Researcher: A leucine on one of the target's helices sits among binder side chains from several strands and a loop. It belongs to a PAS domain-containing protein from Parvibaculum, paired here with an 83-residue minibinder.

Target: MYQASCGKYVEVSQEQLPDRHPVAVFARYWSAKRHVGSSLPRRSDLKPSEMLSAIPWLLILERCGQAPDWQFRYRLAGTGCTELFGVDYTNRLLGENIDPEAMKIRRQEFFHALNRREPIFSQTPLPIPDREFITAYRGVFPVTTDGSQADQIFCVIAADKAKV

Starting binder: MEVENLKIKYDEKVLYLQVSYKLDKKEAEESKKAFKEKKPAPGLNDEQADFIADLIKARKTEISSKYDEKSGLLVVSFKIPEN

This is the structural model for those sequences.
């Protein structure tokens, strides 16, 4: 099992998530949208009206740019995430307002989720200056827009004690 | 027209969503009329627009708006019960 370079970042299993935590709630929804014979939910099958309680802690990112220098752009940021980070990332590239090493870890995590076609769950202090005392659970969920390529990330992040 | 702010909160099984626009009074009145007719929210990126469109289709979505002349902000509020 590969572990991120920062000793504060800990990958966890889905079973370790508190049952009512937004990451756990979304993980069950995401899993229910997988089709037999397919490893990824399609973006068109993920309906906001079916996941209301998770939306405040949801980030949606699209993979953009070109290989090998793929980037991720935030397309939607829930207000819970914006308040947690102190910044509204909508339409910005991944890496703004976080430590460069944390950015590298997040990029590797996103690529790993997309390549593996499986979610990654973790627990870590926020990588934001002056907010490192906040510990959060994170879920990184790969999604396909075309039924083939893993080209989007639904990321759910909320403080450890958050519940829906 | 571009969205100034998008706020999303969930409390007691209700999703509250607000879209804010920086508009003059005339533009704000025209926009209020469009939202009362449940037309799509303008100025959102494609992902935000898809999200709002699905939520607007939900039964019992309440839409309201308020314009503040001092700030020049039109705030459109959506109240979406989970049930």
């Amino acid at each position: 099992m590969y572990q991120a370079s920062c000793g504060k970042y800990v990958e966890v299993s889905q079973e370790q998530l508190p049952d009512r935590h937004p990451v756990a709630v979304f993980a069950r929804y995401w899993s229910a949208k997988r089709h037999v014979g397919s490893s990824l939910p399609r973006r068109s099958d993920l309906k906001p009206s079916e996941m209301l309680s998770a939306i405040p802690w949801l980030l949606i990112l699209e993979r953009c740019g070109q290989a090998p220098d793929w980037q991720f752009r935030y397309r939607l940021a829930g207000t819970g995430c914006t308040e947690l980070f102190g910044v509204d990332y909508t339409n910005r590239l991944l890496g703004e307002n976080i430590d460069p090493e944390a950015m590298k870890i997040r990029r590797q995590e996103f690529f790993h989720a997309l390549n593996r076609r499986e979610p990654i769950f973790s627990q870590t202090p926020l990588p934001i200056p002056d907010r490192e005392f906040i510990t959060a659970y994170r879920g990184v969920f790969p999604v396909t827009t075309d039924g083939s390529q893993a080209d989007q990330i639904f990321c759910v992040i909320a403080a450890d004690k958050a519940k829906v | 027209m571009e969205v100034e702010n998008l706020k999303i909160k969930y409390d007691e099984k209700v999703l509250y969503l607000q879209v804010s626009y920086k508009l003059d009074k005339k533009e704000a009145e025209e926009s209020k009329k469009a939202f009362k007719e449940k037309k799509p929210a303008p100025g959102l990126n494609d992902e935000q627009a898809d999200f709002i469109a699905d939520l607007i289709k939900a039964r019992k979505t309440e839409i309201s708006s308020k314009y503040d002349e001092k700030s020049g902000l039109l705030v459109v509020s959506f109240k979406i019960p989970e049930n």

Modeller: That leucine is the target's L52. All structures and effects on binding here are computed predictions, not laboratory measurements.

Researcher: What does the binder swap L74F do?

Modeller: L74, on strand 4, has no steady contact with the target. The variant is predicted to bind more tightly and becomes the running best. F74 makes no steady contact either, so the interface doesn't explain the gain.

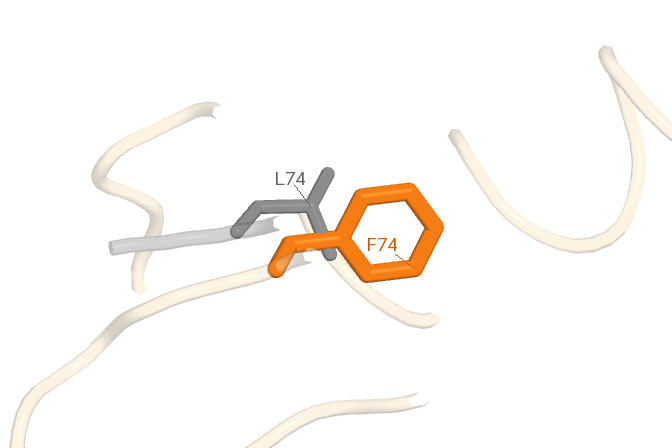
L74F, with the old side chain gray and the new one orange; target residues, blue in these close-ups, are too distant to appear. Here and below, any dashes link polar atoms that lie close in one sampled model; the discussion ignores those that don't recur across predictions.

Researcher: What about E47P, in helix 2?

Modeller: E47 forms a salt bridge with target R43 and rests against I60 and R75. Predicted affinity falls sharply, and the model cannot place the binder with confidence. Proline removes the side chain's polar end and may also distort the helix.

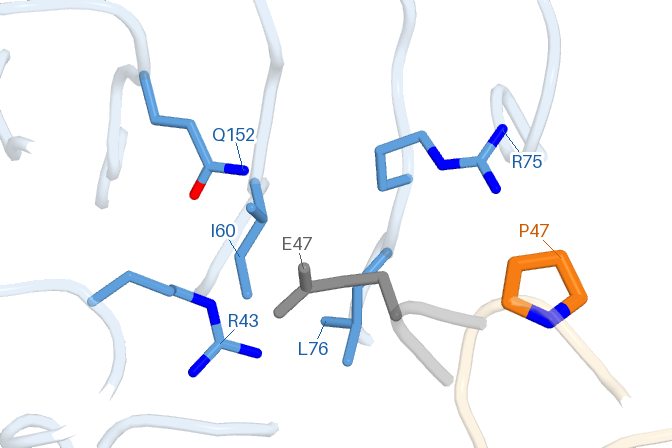
E47P with target R43, I60, R75 and L76.

Researcher: And its neighbour, with Q48N?

Modeller: Q48 only grazes target R75, L76 and T90. The swap is predicted to be highly damaging, and no reliable bound arrangement emerges. Such faint contacts don't explain this, though asparagine is less suited to helices.

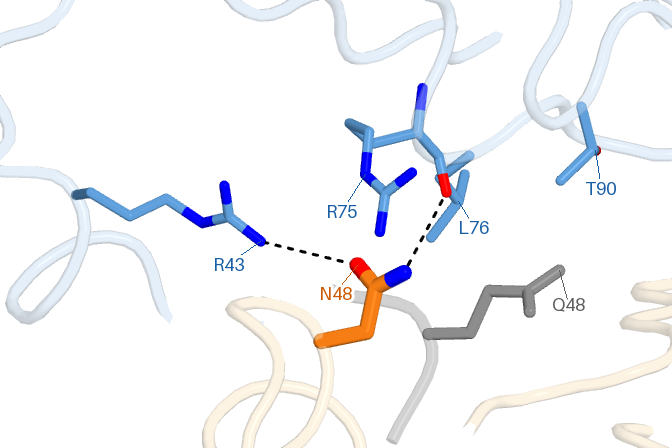
Q48N with target R43, R75, L76 and T90.

Researcher: How does I8L fare on strand 1?

Modeller: I8 lies against target I55 and P56, and its backbone hydrogen-bonds to T79. Predicted affinity hardly moves, so I8 stays. Leucine loses P56 but keeps the other contacts, while helix 2 shifts its packing. A backbone bond can plausibly survive either side chain.

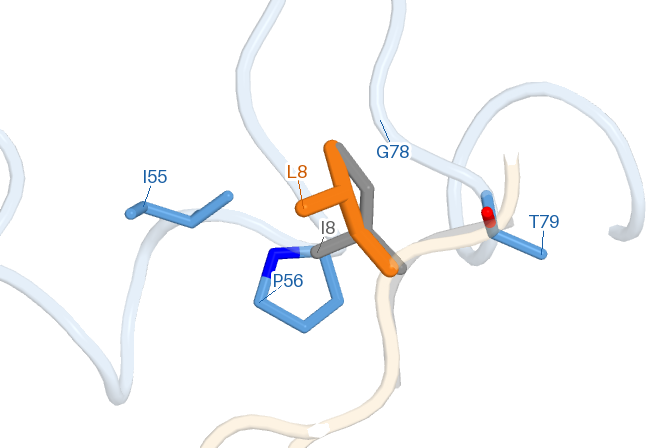
I8L with target I55, P56, G78 and T79.

Researcher: What happens with K9R?

Modeller: K9 makes a salt bridge with target E83. The swap is predicted to be tolerated, without a gain, and is not kept. Arginine loses the bridge and just brushes P56, suggesting that this charge pair contributes little.

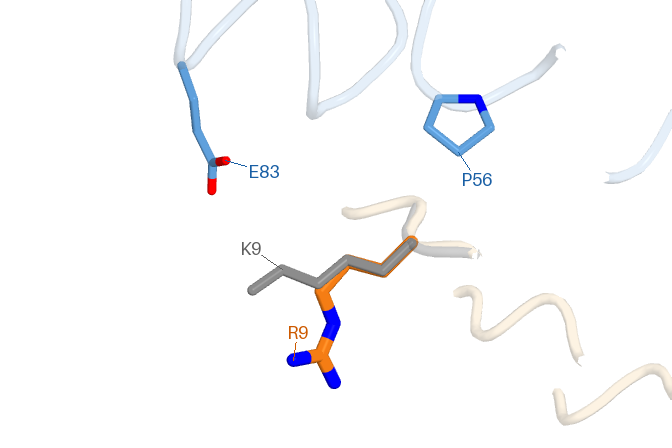
K9R with target P56 and E83.

Researcher: Back on helix 2, what does L55T do?

Modeller: Binder L55 covers target P48 and S49. This variant is predicted to bind more weakly. Threonine scarcely reaches those residues or L52, and binder L15 and I80 lose contact with target P56 and L52, respectively. It is probably too short and polar to fill the space.

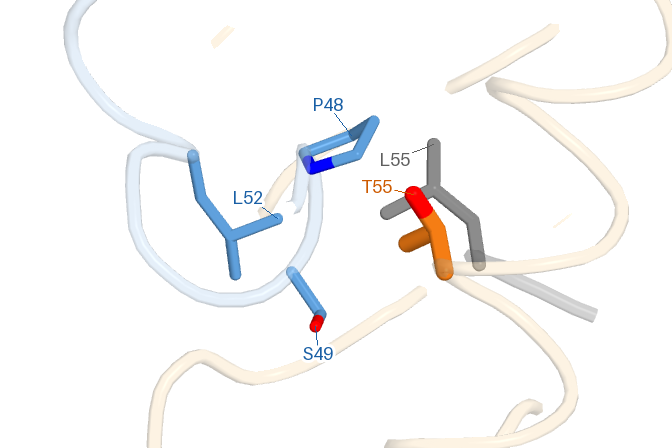
L55T with target P48, S49 and L52.

Researcher: How about D54W?

Modeller: D54 sits against target P48 and hydrogen-bonds to both the backbone and side chain of S49. Predicted affinity drops steeply, leaving the binder's placement uncertain. Tryptophan cannot accept those bonds as a carboxylate does, and its bulk may not fit.

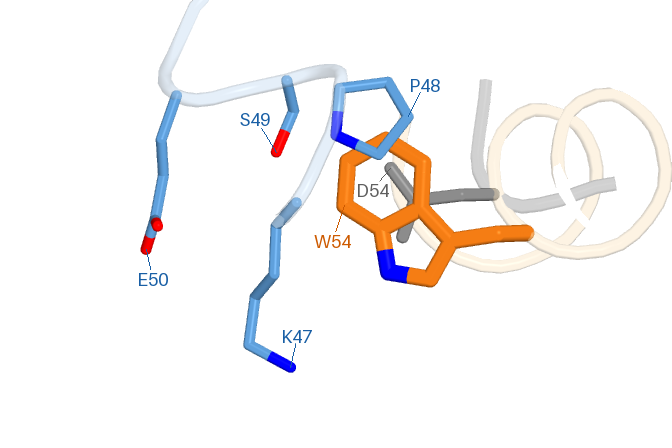
D54W with target K47, P48, S49 and E50.

Researcher: What comes of E47R?

Modeller: It replaces the glutamate that pairs with target R43 and touches I60 and R75. The design is predicted to bind far more weakly. Arginine finds a salt bridge with target E62 and still touches R75, but binder N45 loses its packing and backbone hydrogen bond there. A long, positive side chain probably sits poorly between the target's arginines.

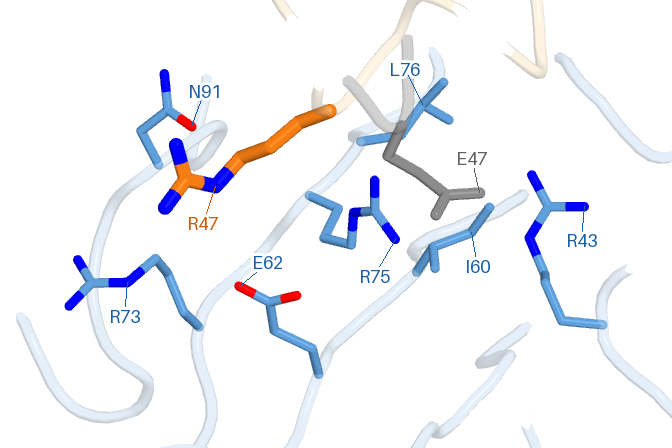
E47R with target R43, I60, E62 and R75.

Researcher: And D54E?

Modeller: The aspartate touches target P48 and hydrogen-bonds to S49. This swap is predicted to be advantageous and joins L74F in the running best. Glutamate preserves those interactions and adds packing against target K47 and S49. Its extra carbon seems to supply reach while keeping the useful carboxylate.

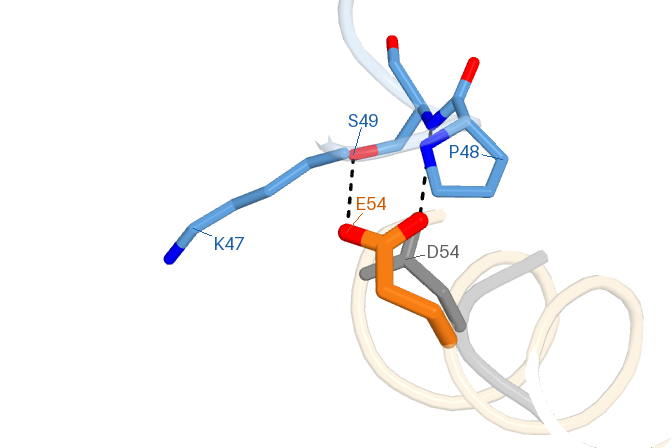
D54E with target K47, P48 and S49.

Researcher: What does L55Y give?

Modeller: The leucine rests on target P48 and S49. With tyrosine, predicted affinity falls a long way. It hydrogen-bonds to the backbone of both and touches P48 and L52, but binder E54 loses its packing against target K47 and P48, and binder L15 leaves target I55. The ring likely displaces its neighbours, at a cost the new bonds don't repay.

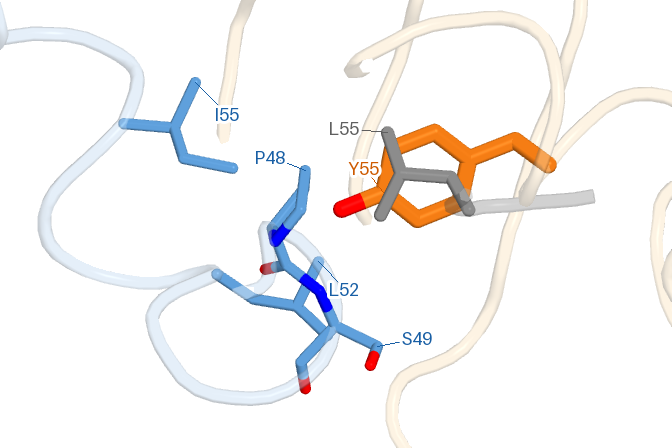
L55Y with target P48, S49, L52 and I55.

Researcher: What happens in the round with F51M?

Modeller: F51 reaches into a hydrophobic patch formed by target P48, I55, L58, I60 and L76. Predicted affinity rises, and the swap enters the running best. Methionine keeps P48, I55 and L76, while binder E47 gains contact with L76. Despite touching less itself, the flexible chain may let the helix settle better than a rigid ring does.

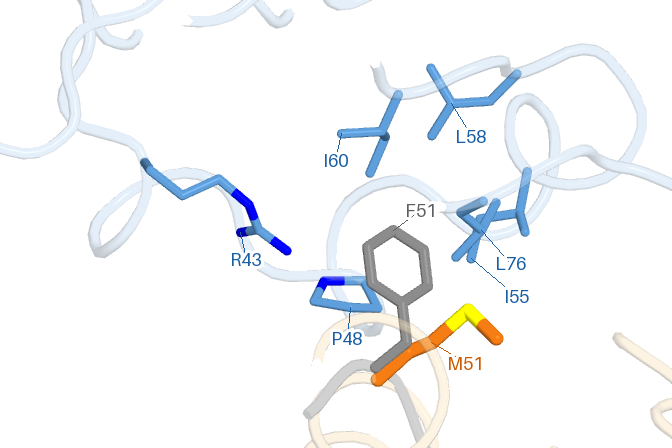
F51M with target P48, I55, L58, I60 and L76.

Researcher: What about E82K, in the final loop?

Modeller: E82 leans on target L52. The charge reversal is predicted to be very damaging. Lysine hardly meets L52, and binder E47 loses target L76, although binder K9 gains T79. With no salt bridge to the target at stake, the contacts leave the size of the loss unexplained.

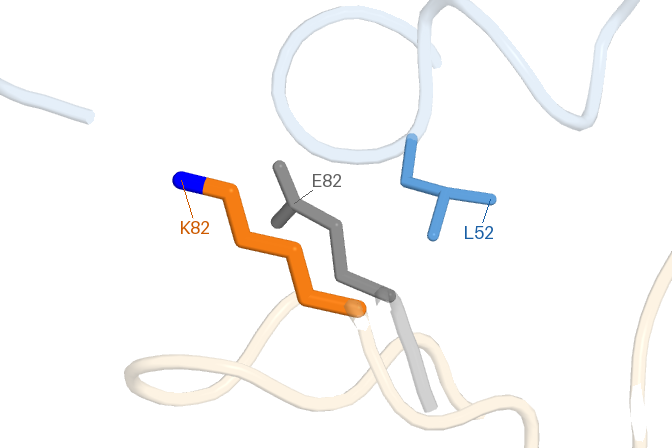
E82K with target L52.

Researcher: How does Q48F turn out?

Modeller: Q48 now just skims target R75 and T90. The variant is predicted to bind much more weakly. Phenylalanine presses against target L76, and new contacts appear elsewhere, including an E47 salt bridge to target R75. However, binder N45 loses its hydrogen bond to N91, and binder E47 and E54 lose packing against I60 and S49. The ring may shift the interface, though bulk cannot explain asparagine's result.

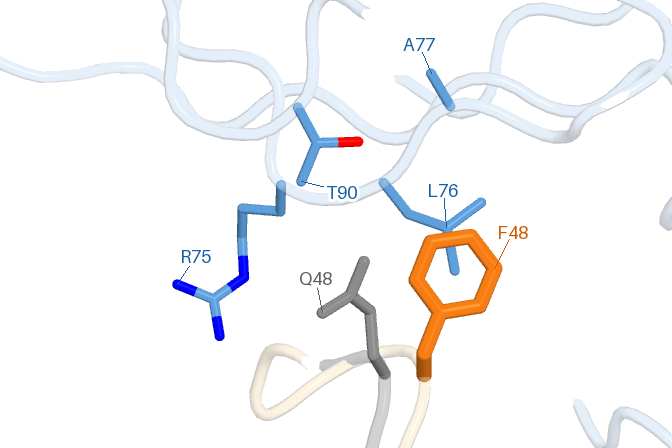
Q48F with target R75, L76, A77 and T90.

Researcher: And L15I, on strand 2?

Modeller: L15 nestles against target L52, I55 and P56. Predicted affinity falls heavily. Isoleucine retains only L52, and binder I8, E47 and I80 lose contact with target P56, L76 and L52, respectively. Branching nearer the backbone apparently gives the wrong shape for this surface.

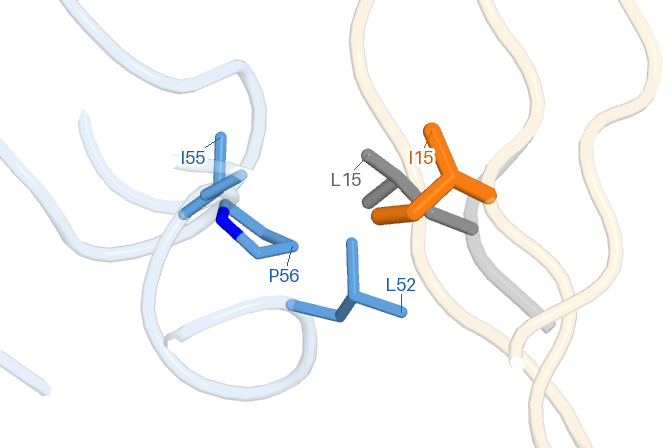
L15I with target L52, I55 and P56.

Researcher: What does Y10L do?

Modeller: Y10, on strand 1, spans target L52, S53 and P56. The design is predicted to bind more weakly. Leucine reaches only S53, and surrounding contacts reshuffle, with binder I8 leaving P56 and binder E82 leaving L52. A broad ring probably covers this stretch better.

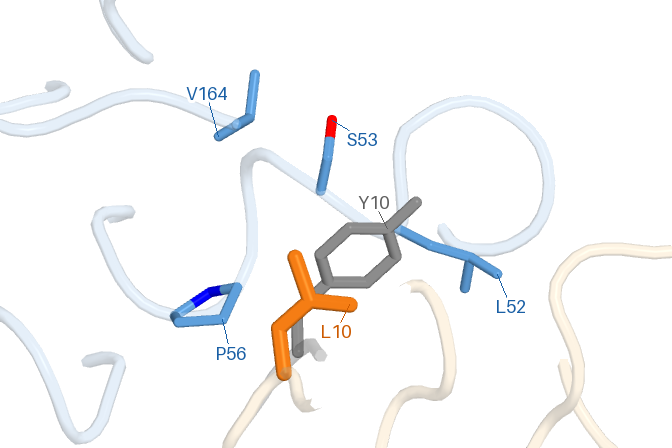
Y10L with target L52, S53, P56 and V164.

Researcher: How does E47Q fare?

Modeller: E47 bridges to target R43 and now touches I60, R75 and L76. Predicted affinity is essentially unchanged, and the running best keeps glutamate. Glutamine hydrogen-bonds to target R43 and E62 and stays against R75. Alongside the proline and arginine results, this suggests that a polar group of this length matters more than a negative charge.

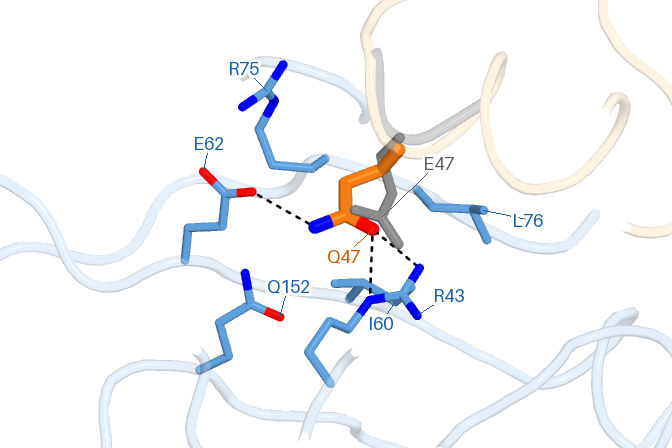
E47Q with target R43, I60, E62, R75 and L76.

Researcher: And E54M?

Modeller: E54 lies along target K47, P48 and S49, hydrogen-bonding to the serine. The swap is predicted to be damaging. Methionine keeps only the P48 contact. It offers similar reach, so glutamate's advantage likely depends on its hydrogen bonds too.

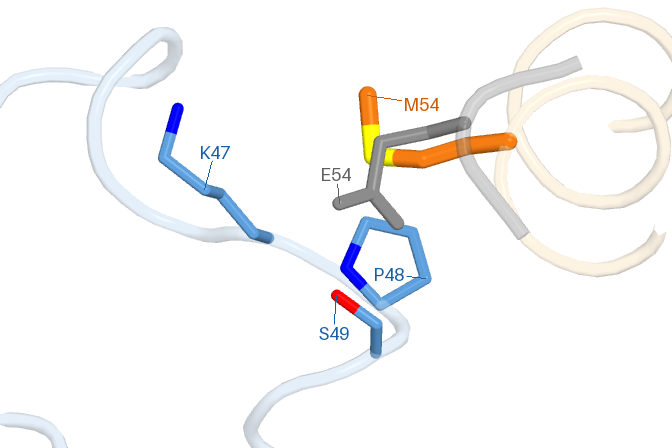
E54M with target K47, P48 and S49.

Researcher: Which design comes out best overall?

Modeller: The one carrying F51M+D54E+L74F. It is predicted to bind far more tightly than the starting binder, and its modelled interface is confident.

Final binder: MEVENLKIKYDEKVLYLQVSYKLDKKEAEESKKAFKEKKPAPGLNDEQADMIAELIKARKTEISSKYDEKSGLFVVSFKIPEN

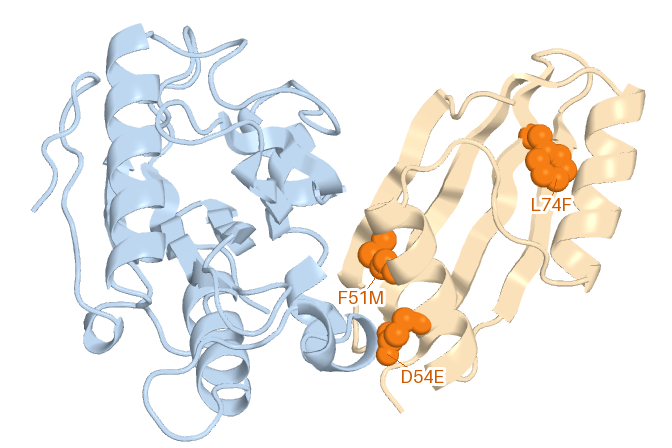
The final complex, with the target pale blue, the binder pale orange and the changed side chains as orange spheres.

Researcher: What does this target want from a binder?

Modeller: The predictions favor closely fitted nonpolar side chains over target P48, L52, I55, P56 and L76. On the binder, that means a tyrosine ring at 10, leucine at 15, flexible methionine at 51 and leucine at 55. Isoleucine and leucine both serve at 8, where the backbone bonds to target T79.

Around that core, they favor a carboxylate at binder position 54, preferably glutamate, to hydrogen-bond with target S49, and glutamate or glutamine at 47, facing target R43. They also prefer Q48, F74 and E82 on the binder, for reasons the contacts leave unclear, while the salt bridge from binder K9 looks dispensable.

They argue against proline or arginine at 47, large rings at 48, 54 or 55, branching next to the backbone at 15 or 55, and lysine at 82. A new contact seems to help little when it costs neighbouring residues theirs.